The site on this bacterial (2Fe-2S)-binding protein poses a mixed chemical problem. A short helix sets greasy side chains beside acidic and polar ones, then runs into a glycine- and methionine-containing loop. A binder has to cover nonpolar surface without leaving buried polar groups unpaired. Here the binder is an antibody Fv. All structures and binding outcomes below come from computation, not experiment.

Target sequence: MFKVKFSNTGDTAEVEEGSEMIDATRDKGWPIAYGCEDGMCGTCIVKVNEGMENLPEMSEQESQTLEVMGMNDGQHRLACQCKVNGDVTIEGM

Starting Fv: VH: EVQLQESGPGLVKPSQSLSLTCTVTGYSPSPLYALNWLRQLPGNKLEWMGYISFIGVINYNPSLKRRISITRDTSKNQFFLQLNSVTTEDTATYYCARLELTDGILKEYWGQGTSVTVSS VL: DIQMTQTTSSLSASLGDRVTISCRASQDISKPVNWYQQKPDGTVKLLIYYASRLQSGVPSRFSGSGSGTDYSLTISNLDQDDIATYFCQQTYGLPYTFGGGTKLEIK

Computed backbone of the complex, before any changes:
Amino acid sequence: MFKVKFSNTGDTAEVEEGSEMIDATRDKGWPIAYGCEDGMCGTCIVKVNEGMENLPEMSEQESQTLEVMGMNDGQHRLACQCKVNGDVTIEGM
Amino acid sequence: EVQLQESGPGLVKPSQSLSLTCTVTGYSPSPLYALNWLRQLPGNKLEWMGYISFIGVINYNPSLKRRISITRDTSKNQFFLQLNSVTTEDTATYYCARLELTDGILKEYWGQGTSVTVSS
Amino acid sequence: DIQMTQTTSSLSASLGDRVTISCRASQDISKPVNWYQQKPDGTVKLLIYYASRLQSGVPSRFSGSGSGTDYSLTISNLDQDDIATYFCQQTYGLPYTFGGGTKLEIK
């Protein structure tokens, strides 16, 4: 079991390895917006405060969406593109 | 087709401010963009100055920090560059460039550039 | 700042040749590298993004490759229209930075 911490409130979700971040955050009702869910629209952006190494490498699509948003800075991910492979702390925008 | 055009004075005196406008025209289906300002200094040296993204995120080159301001007027589809306290080292050709993302397809459009000379 | 180095500033080649222009990053940057063509009149076009992806409308005789610190642009079947200066750029980290350019001439 891994912890996904929502730093905005301090709430946590416990998930199994490889769980989709979108499912964990929706199951908890955290205020993260989801749109296209395929990395093209950028509505699910989160800041990763801790545990970036526990998320998969960005795909080319996620990287380019973040670039055009001005957020491809090593600190942000699209939550719909993340599987949880270790403890992570995220911050909603 | 998206088109970009830089405009502004071609001659600016040292210690004054340089102000340029990038006007974006033509049809673009994409709401996802970043508008960049760049310049080419003598010796073919291209320098990224900064950008403003479609959600209003701004980043500047630290070499220009405190002198540079990028703003926009979305109702007129115009983007503005201001560079304060210029010296002759700011003599360059200035470009705006618009990066767009539509359905996973990336396109980038450049203006034709505008020459600015800083001279007394 | 990440420095991008194009050690060849000028290159002469013949029509129909294949040329390769190199670009080296001062650190491992994992592929957000663009290649630009600047024509003699000053117009600039993106050719390649993400190290190897062709922008729409760019002829397939342009190709990009590389990873880590070493990147290259290859132009096959060199054409008169390819007379230009070519720049690499990294968008891995801010500030975005360009190489010094490689001017291509046809002899």

Numbering is sequential along each chain, and binder residues are labelled heavy or light. In the starting model, heavy CDR-H2 lies over target Met69 to Met71, CDR-H3 lies along the helix from Gln64 to Val68, and light Arg53 pairs with target Glu60. Each design is made from the parent, the best design so far, and compared with it.

## Design 1

With heavy V57Y, D103L and G104L, the predicted grip on the target is looser than before. In the parent, heavy Val57 in CDR-H2 rests on target Gly70 and Met71, while heavy Asp103 and Gly104 in CDR-H3 only graze target Met40. All three replacements are bulkier, but the variant has no reliable pose to show which is at fault. The parent stays.

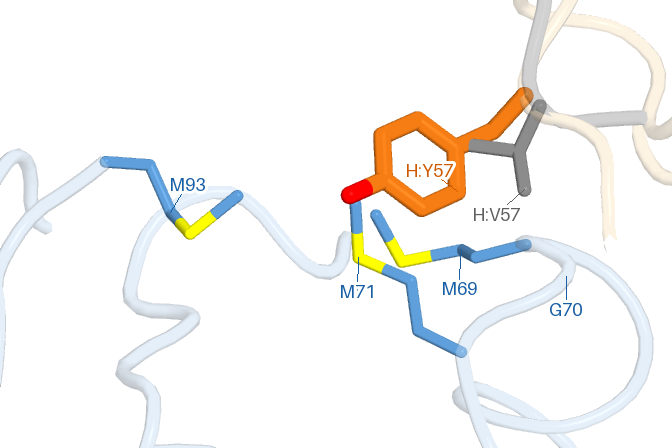
Heavy V57Y near target Met69, Gly70, Met71 and Met93, with the old side chain gray, the new one orange and the target's residues blue. Each close-up shows one of several predicted models, with close polar atoms joined by dashes; the text follows the consensus of the predictions, so the two can differ.

## Design 2

With heavy A34F, the modelled grip loosens sharply. Heavy Ala34 in CDR-H1 sits against target Val68, and the phenylalanine variant cannot be placed with confidence. The likely reason is that a ring does not fit where a methyl group already meets the helix. The edit is dropped.

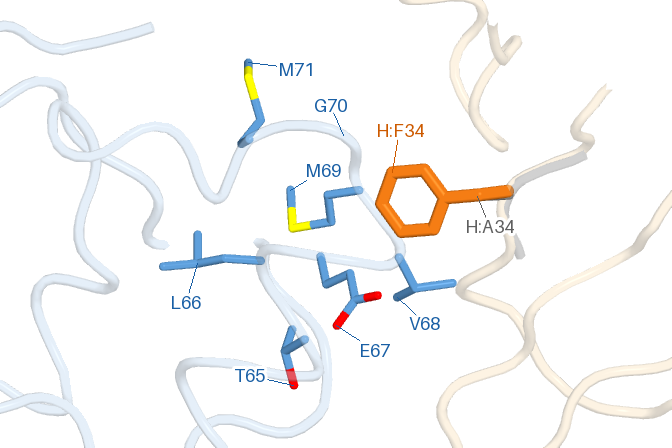
Heavy A34F, laid onto the parent's pose, beside target Thr65 to Met71.

## Design 3

Heavy F54L, heavy L101Y and light Y92F together amount to a large downgrade in predicted binding. In the parent, heavy Phe54 covers target Val68 and Met69, heavy Leu101 lies on target Gln64, Thr65 and Val68, and light Tyr92 has no consistent contact. Two helix contacts are thus reshaped at once, and with no dependable pose their effects cannot be separated. None is kept.

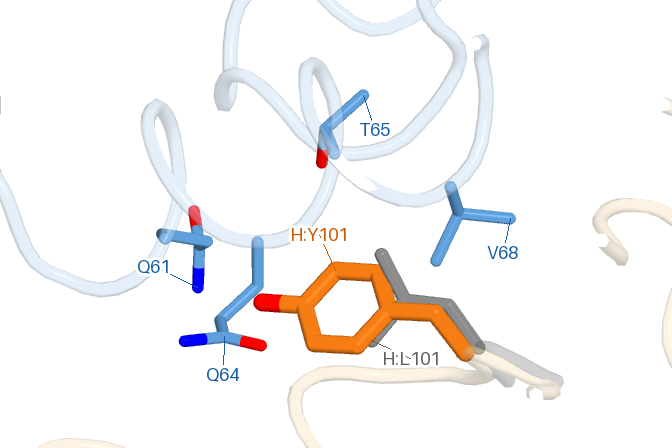
Heavy L101Y with target Gln61, Gln64, Thr65 and Val68.

## Design 4

The heavy A34G variant's predicted grip is much tighter than before. Heavy Gly34 hardly reaches target Val68, which alanine contacts directly. Meanwhile, heavy Tyr51 moves its hydrogen bond from the backbone of target Gly70 to that of Val68, and now leans on Val68 too. Removing the methyl group probably relieves crowding and lets the helix seat better. This design becomes the parent.

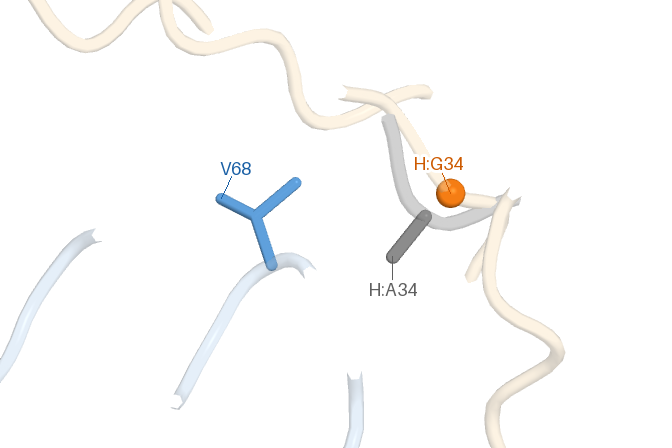
Heavy A34G beside target Val68.

## Design 5

With heavy Y51T, heavy V57M and light P32Y, the computed grip tightens. Heavy Thr51 still touches target Gly70 but gives up tyrosine's contacts with Val68. Heavy Gly34 now forms a backbone-to-backbone hydrogen bond with that valine, and heavy Leu32 settles on target Thr65 and Val68.

Heavy Met57 reaches target Ile45, Met71 and Met93, a nonpolar patch suited to a long, flexible side chain. Light Tyr32 in CDR-L1 rests on target Ser63, which proline only brushes. Heavy Ser53 loses its hydrogen bond to the target Met69 backbone. All three edits carry forward, although this comparison cannot divide the credit.

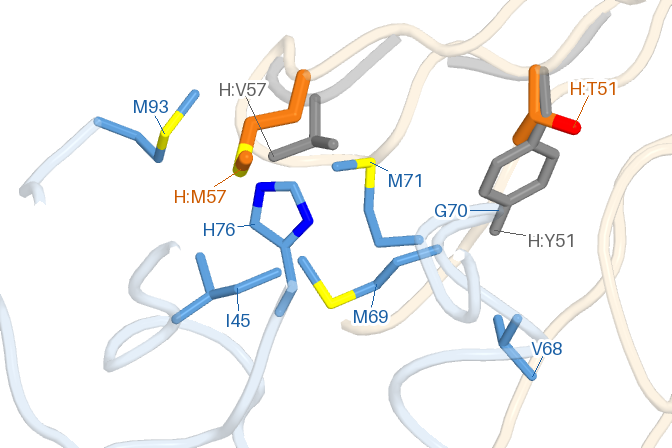
Heavy V57M and Y51T, with the old binder laid onto the new pose, near target Ile45, Val68 to Met71 and Met93.

## Design 6

Heavy T51Y, a reversion, is a downgrade in predicted binding. The pose shifts, and tyrosine regains its hydrogen bond to the backbone of target Val68. Heavy Gly34 loses its own bond to that residue, and heavy Leu32 leaves target Thr65 and Val68. The large ring appears to keep CDR-H1 from the helix, so heavy Thr51 stays.

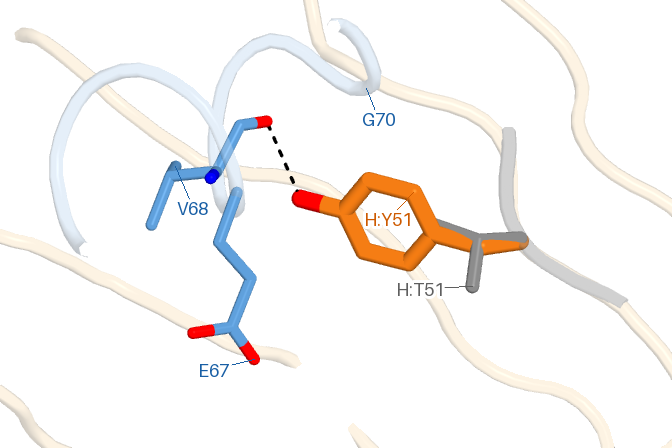
Heavy T51Y, with the old binder laid onto the new pose, near target Glu67, Val68 and Gly70.

## Design 7

With heavy G34K and I55L, the modelled grip is far looser than before. Heavy Lys34 forms a salt bridge with target Glu67 and a hydrogen bond to its backbone, but the bond to Val68 disappears and the pose shifts. Heavy Leu55 largely loses isoleucine's contact with target Met69. The new charge pair may cost too much room at position 34, though either edit could contribute. Both are dropped.

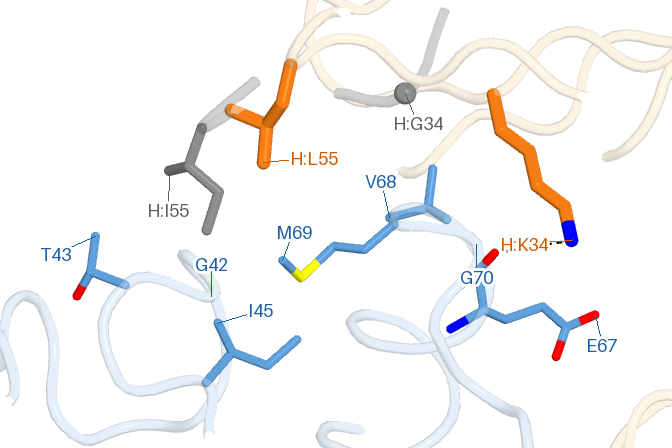
Heavy G34K and I55L near target Gly42, Thr43, Ile45 and Glu67 to Gly70.

## Design 8

With heavy L99K and L101S, both in CDR-H3, the predicted grip tightens. Heavy Lys99 keeps leucine's contact with target Val68 and adds packing and a salt bridge with Glu67. Heavy Ser101 trades nonpolar contact along the helix for a hydrogen bond to target Gln64. Light Asn34 also gains a hydrogen bond to target Glu67. Matching these polar groups plausibly serves better than covering them with leucine. The pair enters the parent, with neither edit tested alone.

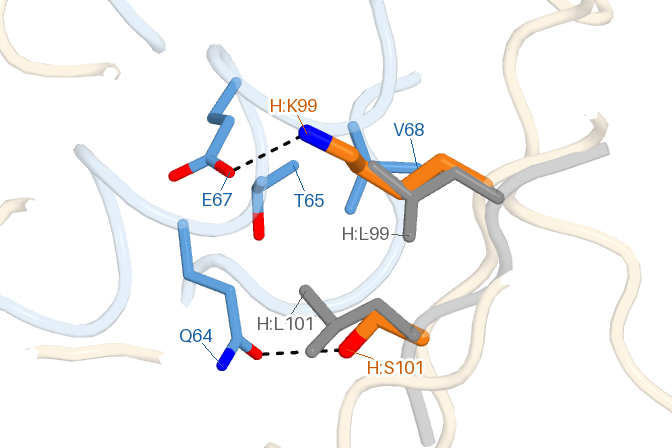
Heavy L101S and L99K with target Gln64, Thr65, Glu67 and Val68.

## Design 9

Heavy L32A, I58K and I105K together downgrade computed binding. Heavy Leu32 spans target Thr65, Val68 and Met69, whereas alanine contacts Cys41 instead. Heavy positions 58 and 105 remain at the fringe, near target Met71 and Gln64 respectively. Lost helix coverage is the simplest explanation, although the added charges may also matter. The parent is retained.

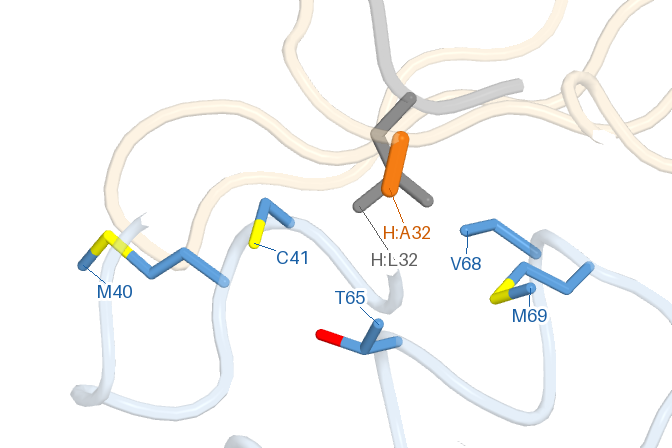
Heavy L32A with target Met40, Cys41, Thr65, Val68 and Met69.

## Design 10

With heavy I58M, heavy N59Y and light Y32F, the predicted grip is much looser than before, and no trustworthy pose emerges. In the parent, heavy Asn59 hydrogen-bonds to target Asp73 and the Gly70 backbone, light Tyr32 hydrogen-bonds to target Ser63, and heavy Ile58 is peripheral. Removing the amide and the hydroxyl may break those bonds, but neither change is isolated. The edits are discarded.

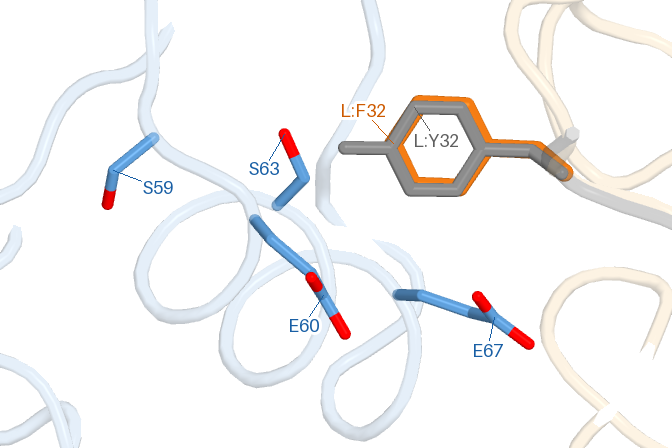
Light Y32F, laid onto the parent's pose, near target Ser59, Glu60, Ser63 and Glu67.

## Design 11

With heavy S101T, the modelled grip loosens. Threonine keeps the hydrogen bond to target Gln64 and adds packing against Gln64 and Val68. Elsewhere, heavy Leu32 exchanges target Met69 for Cys41, and heavy Ile55 loses target Met93. The extra methyl group may nudge the neighbouring loops off better contacts, so serine remains.

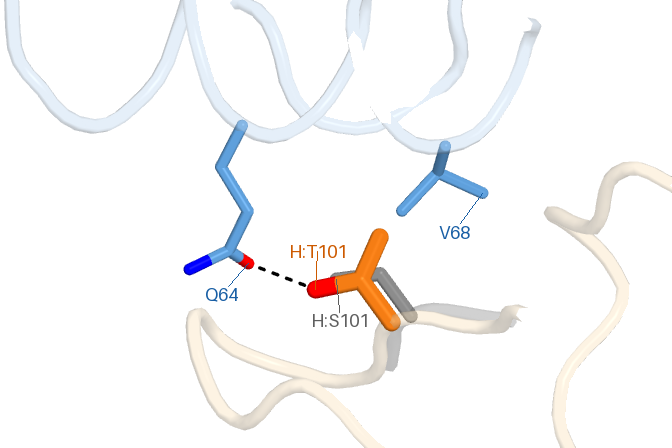
Heavy S101T with target Gln64 and Val68.

## Design 12

Light R53F and Y96K are together about neutral for predicted binding. Light Phe53 forfeits the salt bridge to target Glu60, which gains a hydrogen bond from light Tyr50. Light Lys96 leaves tyrosine's contacts at target Gly70 and Asn72 to pair with Glu67, while light Asn34 and Thr91 lose their hydrogen bonds to that glutamate. Gains and losses seem to cancel, and the parent stands.

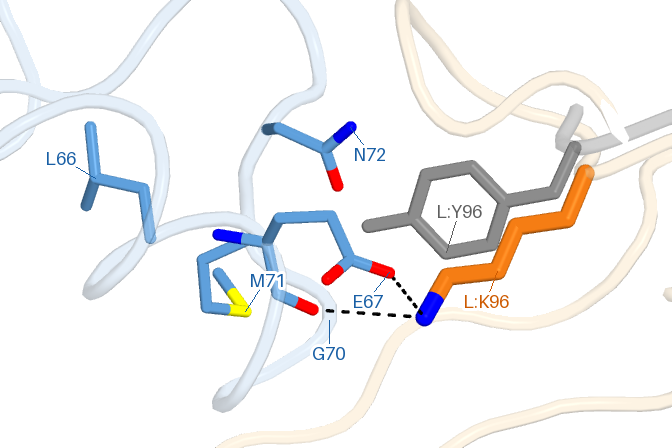
Light Y96K near target Leu66, Glu67, Gly70, Met71 and Asn72.

## Design 13

The heavy M57V variant's computed grip is far looser than before. Valine still meets target Met71 and Met93 but falls short of Ile45. Heavy Ile55 also loses target Met93, and heavy Asn59 loses its hydrogen bond to target Asp73. This single reversion suggests that methionine's reach anchors CDR-H2 on the nonpolar patch. Heavy Met57 stays.

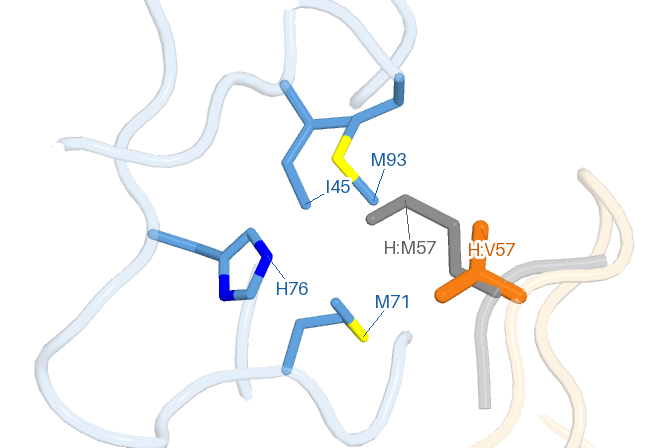
Heavy M57V with target Ile45, Met71, His76 and Met93.

## Design 14

With heavy G34S and T51Y, the predicted grip loosens greatly, and the model offers no convincing pose. Both edits add bulk where the parent's heavy Gly34 bonds to the backbone of target Val68 and heavy Thr51 touches Gly70. Tyrosine alone is already unfavourable in design 6, and serine probably worsens the crowding. Neither is adopted.

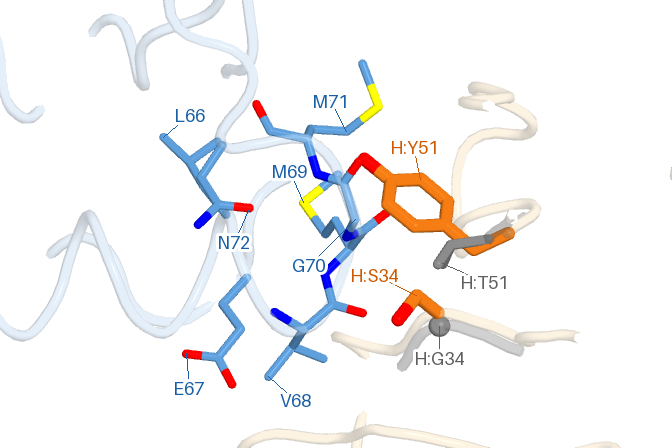
Heavy T51Y and G34S, laid onto the parent's pose, beside target Leu66 to Asn72.

## Design 15

Light Y32R and Y49T make a large downgrade in modelled binding. In the parent, light Tyr32 both packs against and hydrogen-bonds to target Ser63, while the framework residue light Tyr49 only skims target Gln64. Losing the Ser63 contact is a plausible cause, but the variant's pose is too uncertain to confirm it. Both tyrosines remain.

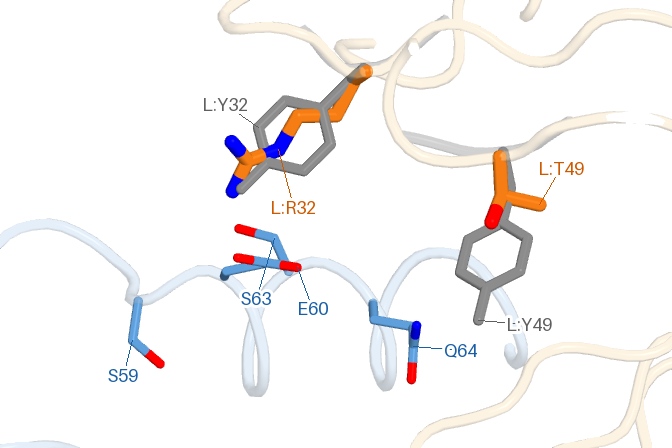
Light Y32R and Y49T, laid onto the parent's pose, near target Ser59, Glu60, Ser63 and Gln64.

## Design 16

With light Y92E and G93D, the predicted grip is hardly tighter or looser than before. Both CDR-L3 positions make only glancing contact with target Asn72 before and after, and light Asp93 also brushes target Asp73 and Gly74. The new charges probably stay exposed to solvent, where they matter little. The parent is unchanged.

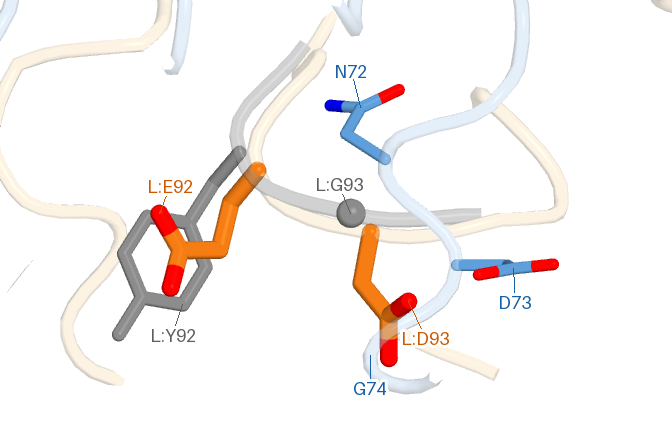
Light G93D and Y92E with target Asn72, Asp73 and Gly74.

## What the target favours

The best design overall is design 8, which carries heavy A34G, Y51T, V57M, L99K and L101S with light P32Y. Its interface is modelled with confidence, and it is predicted to bind far better than the starting Fv.

Final Fv: VH: EVQLQESGPGLVKPSQSLSLTCTVTGYSPSPLYGLNWLRQLPGNKLEWMGTISFIGMINYNPSLKRRISITRDTSKNQFFLQLNSVTTEDTATYYCARKESTDGILKEYWGQGTSVTVSS VL: DIQMTQTTSSLSASLGDRVTISCRASQDISKYVNWYQQKPDGTVKLLIYYASRLQSGVPSRFSGSGSGTDYSLTISNLDQDDIATYFCQQTYGLPYTFGGGTKLEIK

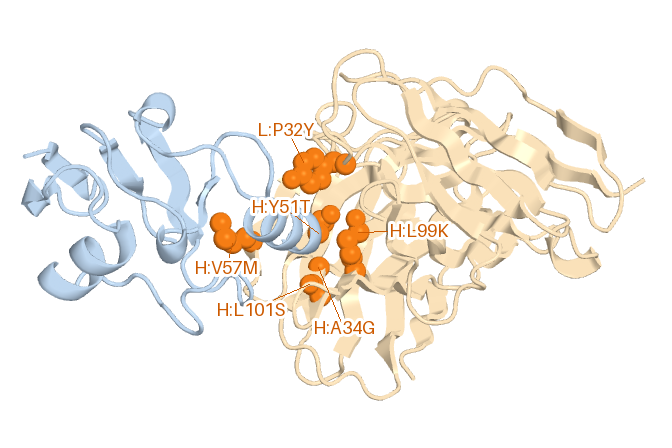
The final complex, with the target pale blue, the binder pale orange and the side chains that differ from the start as orange spheres.

The predictions favour room around target Val68 and Gly70. Glycine at heavy 34 and a small residue such as threonine at heavy 51 permit a direct backbone hydrogen bond. Nonpolar coverage belongs alongside, with heavy Leu32, Phe54 and Ile55 around target Met69, and a long, flexible heavy Met57 reaching target Ile45, Met71 and Met93. The reversions at heavy 51 and 57 support both choices directly.

The polar groups are best met by matching partners: heavy Lys99 for target Glu67, a compact heavy Ser101 for Gln64, heavy Asn59 for Asp73 and the Gly70 backbone, and light Tyr32 for Ser63. Apart from serine's advantage over threonine, these preferences rest on combined edits and are less certain. Light 92 and 93 appear tolerant of acidic side chains.

The predictions argue against bulk at heavy 34, 51 and 101, and against shortening heavy 57 or, more tentatively, heavy 32. An added salt bridge or packing contact is not expected to help when it displaces the contacts around it.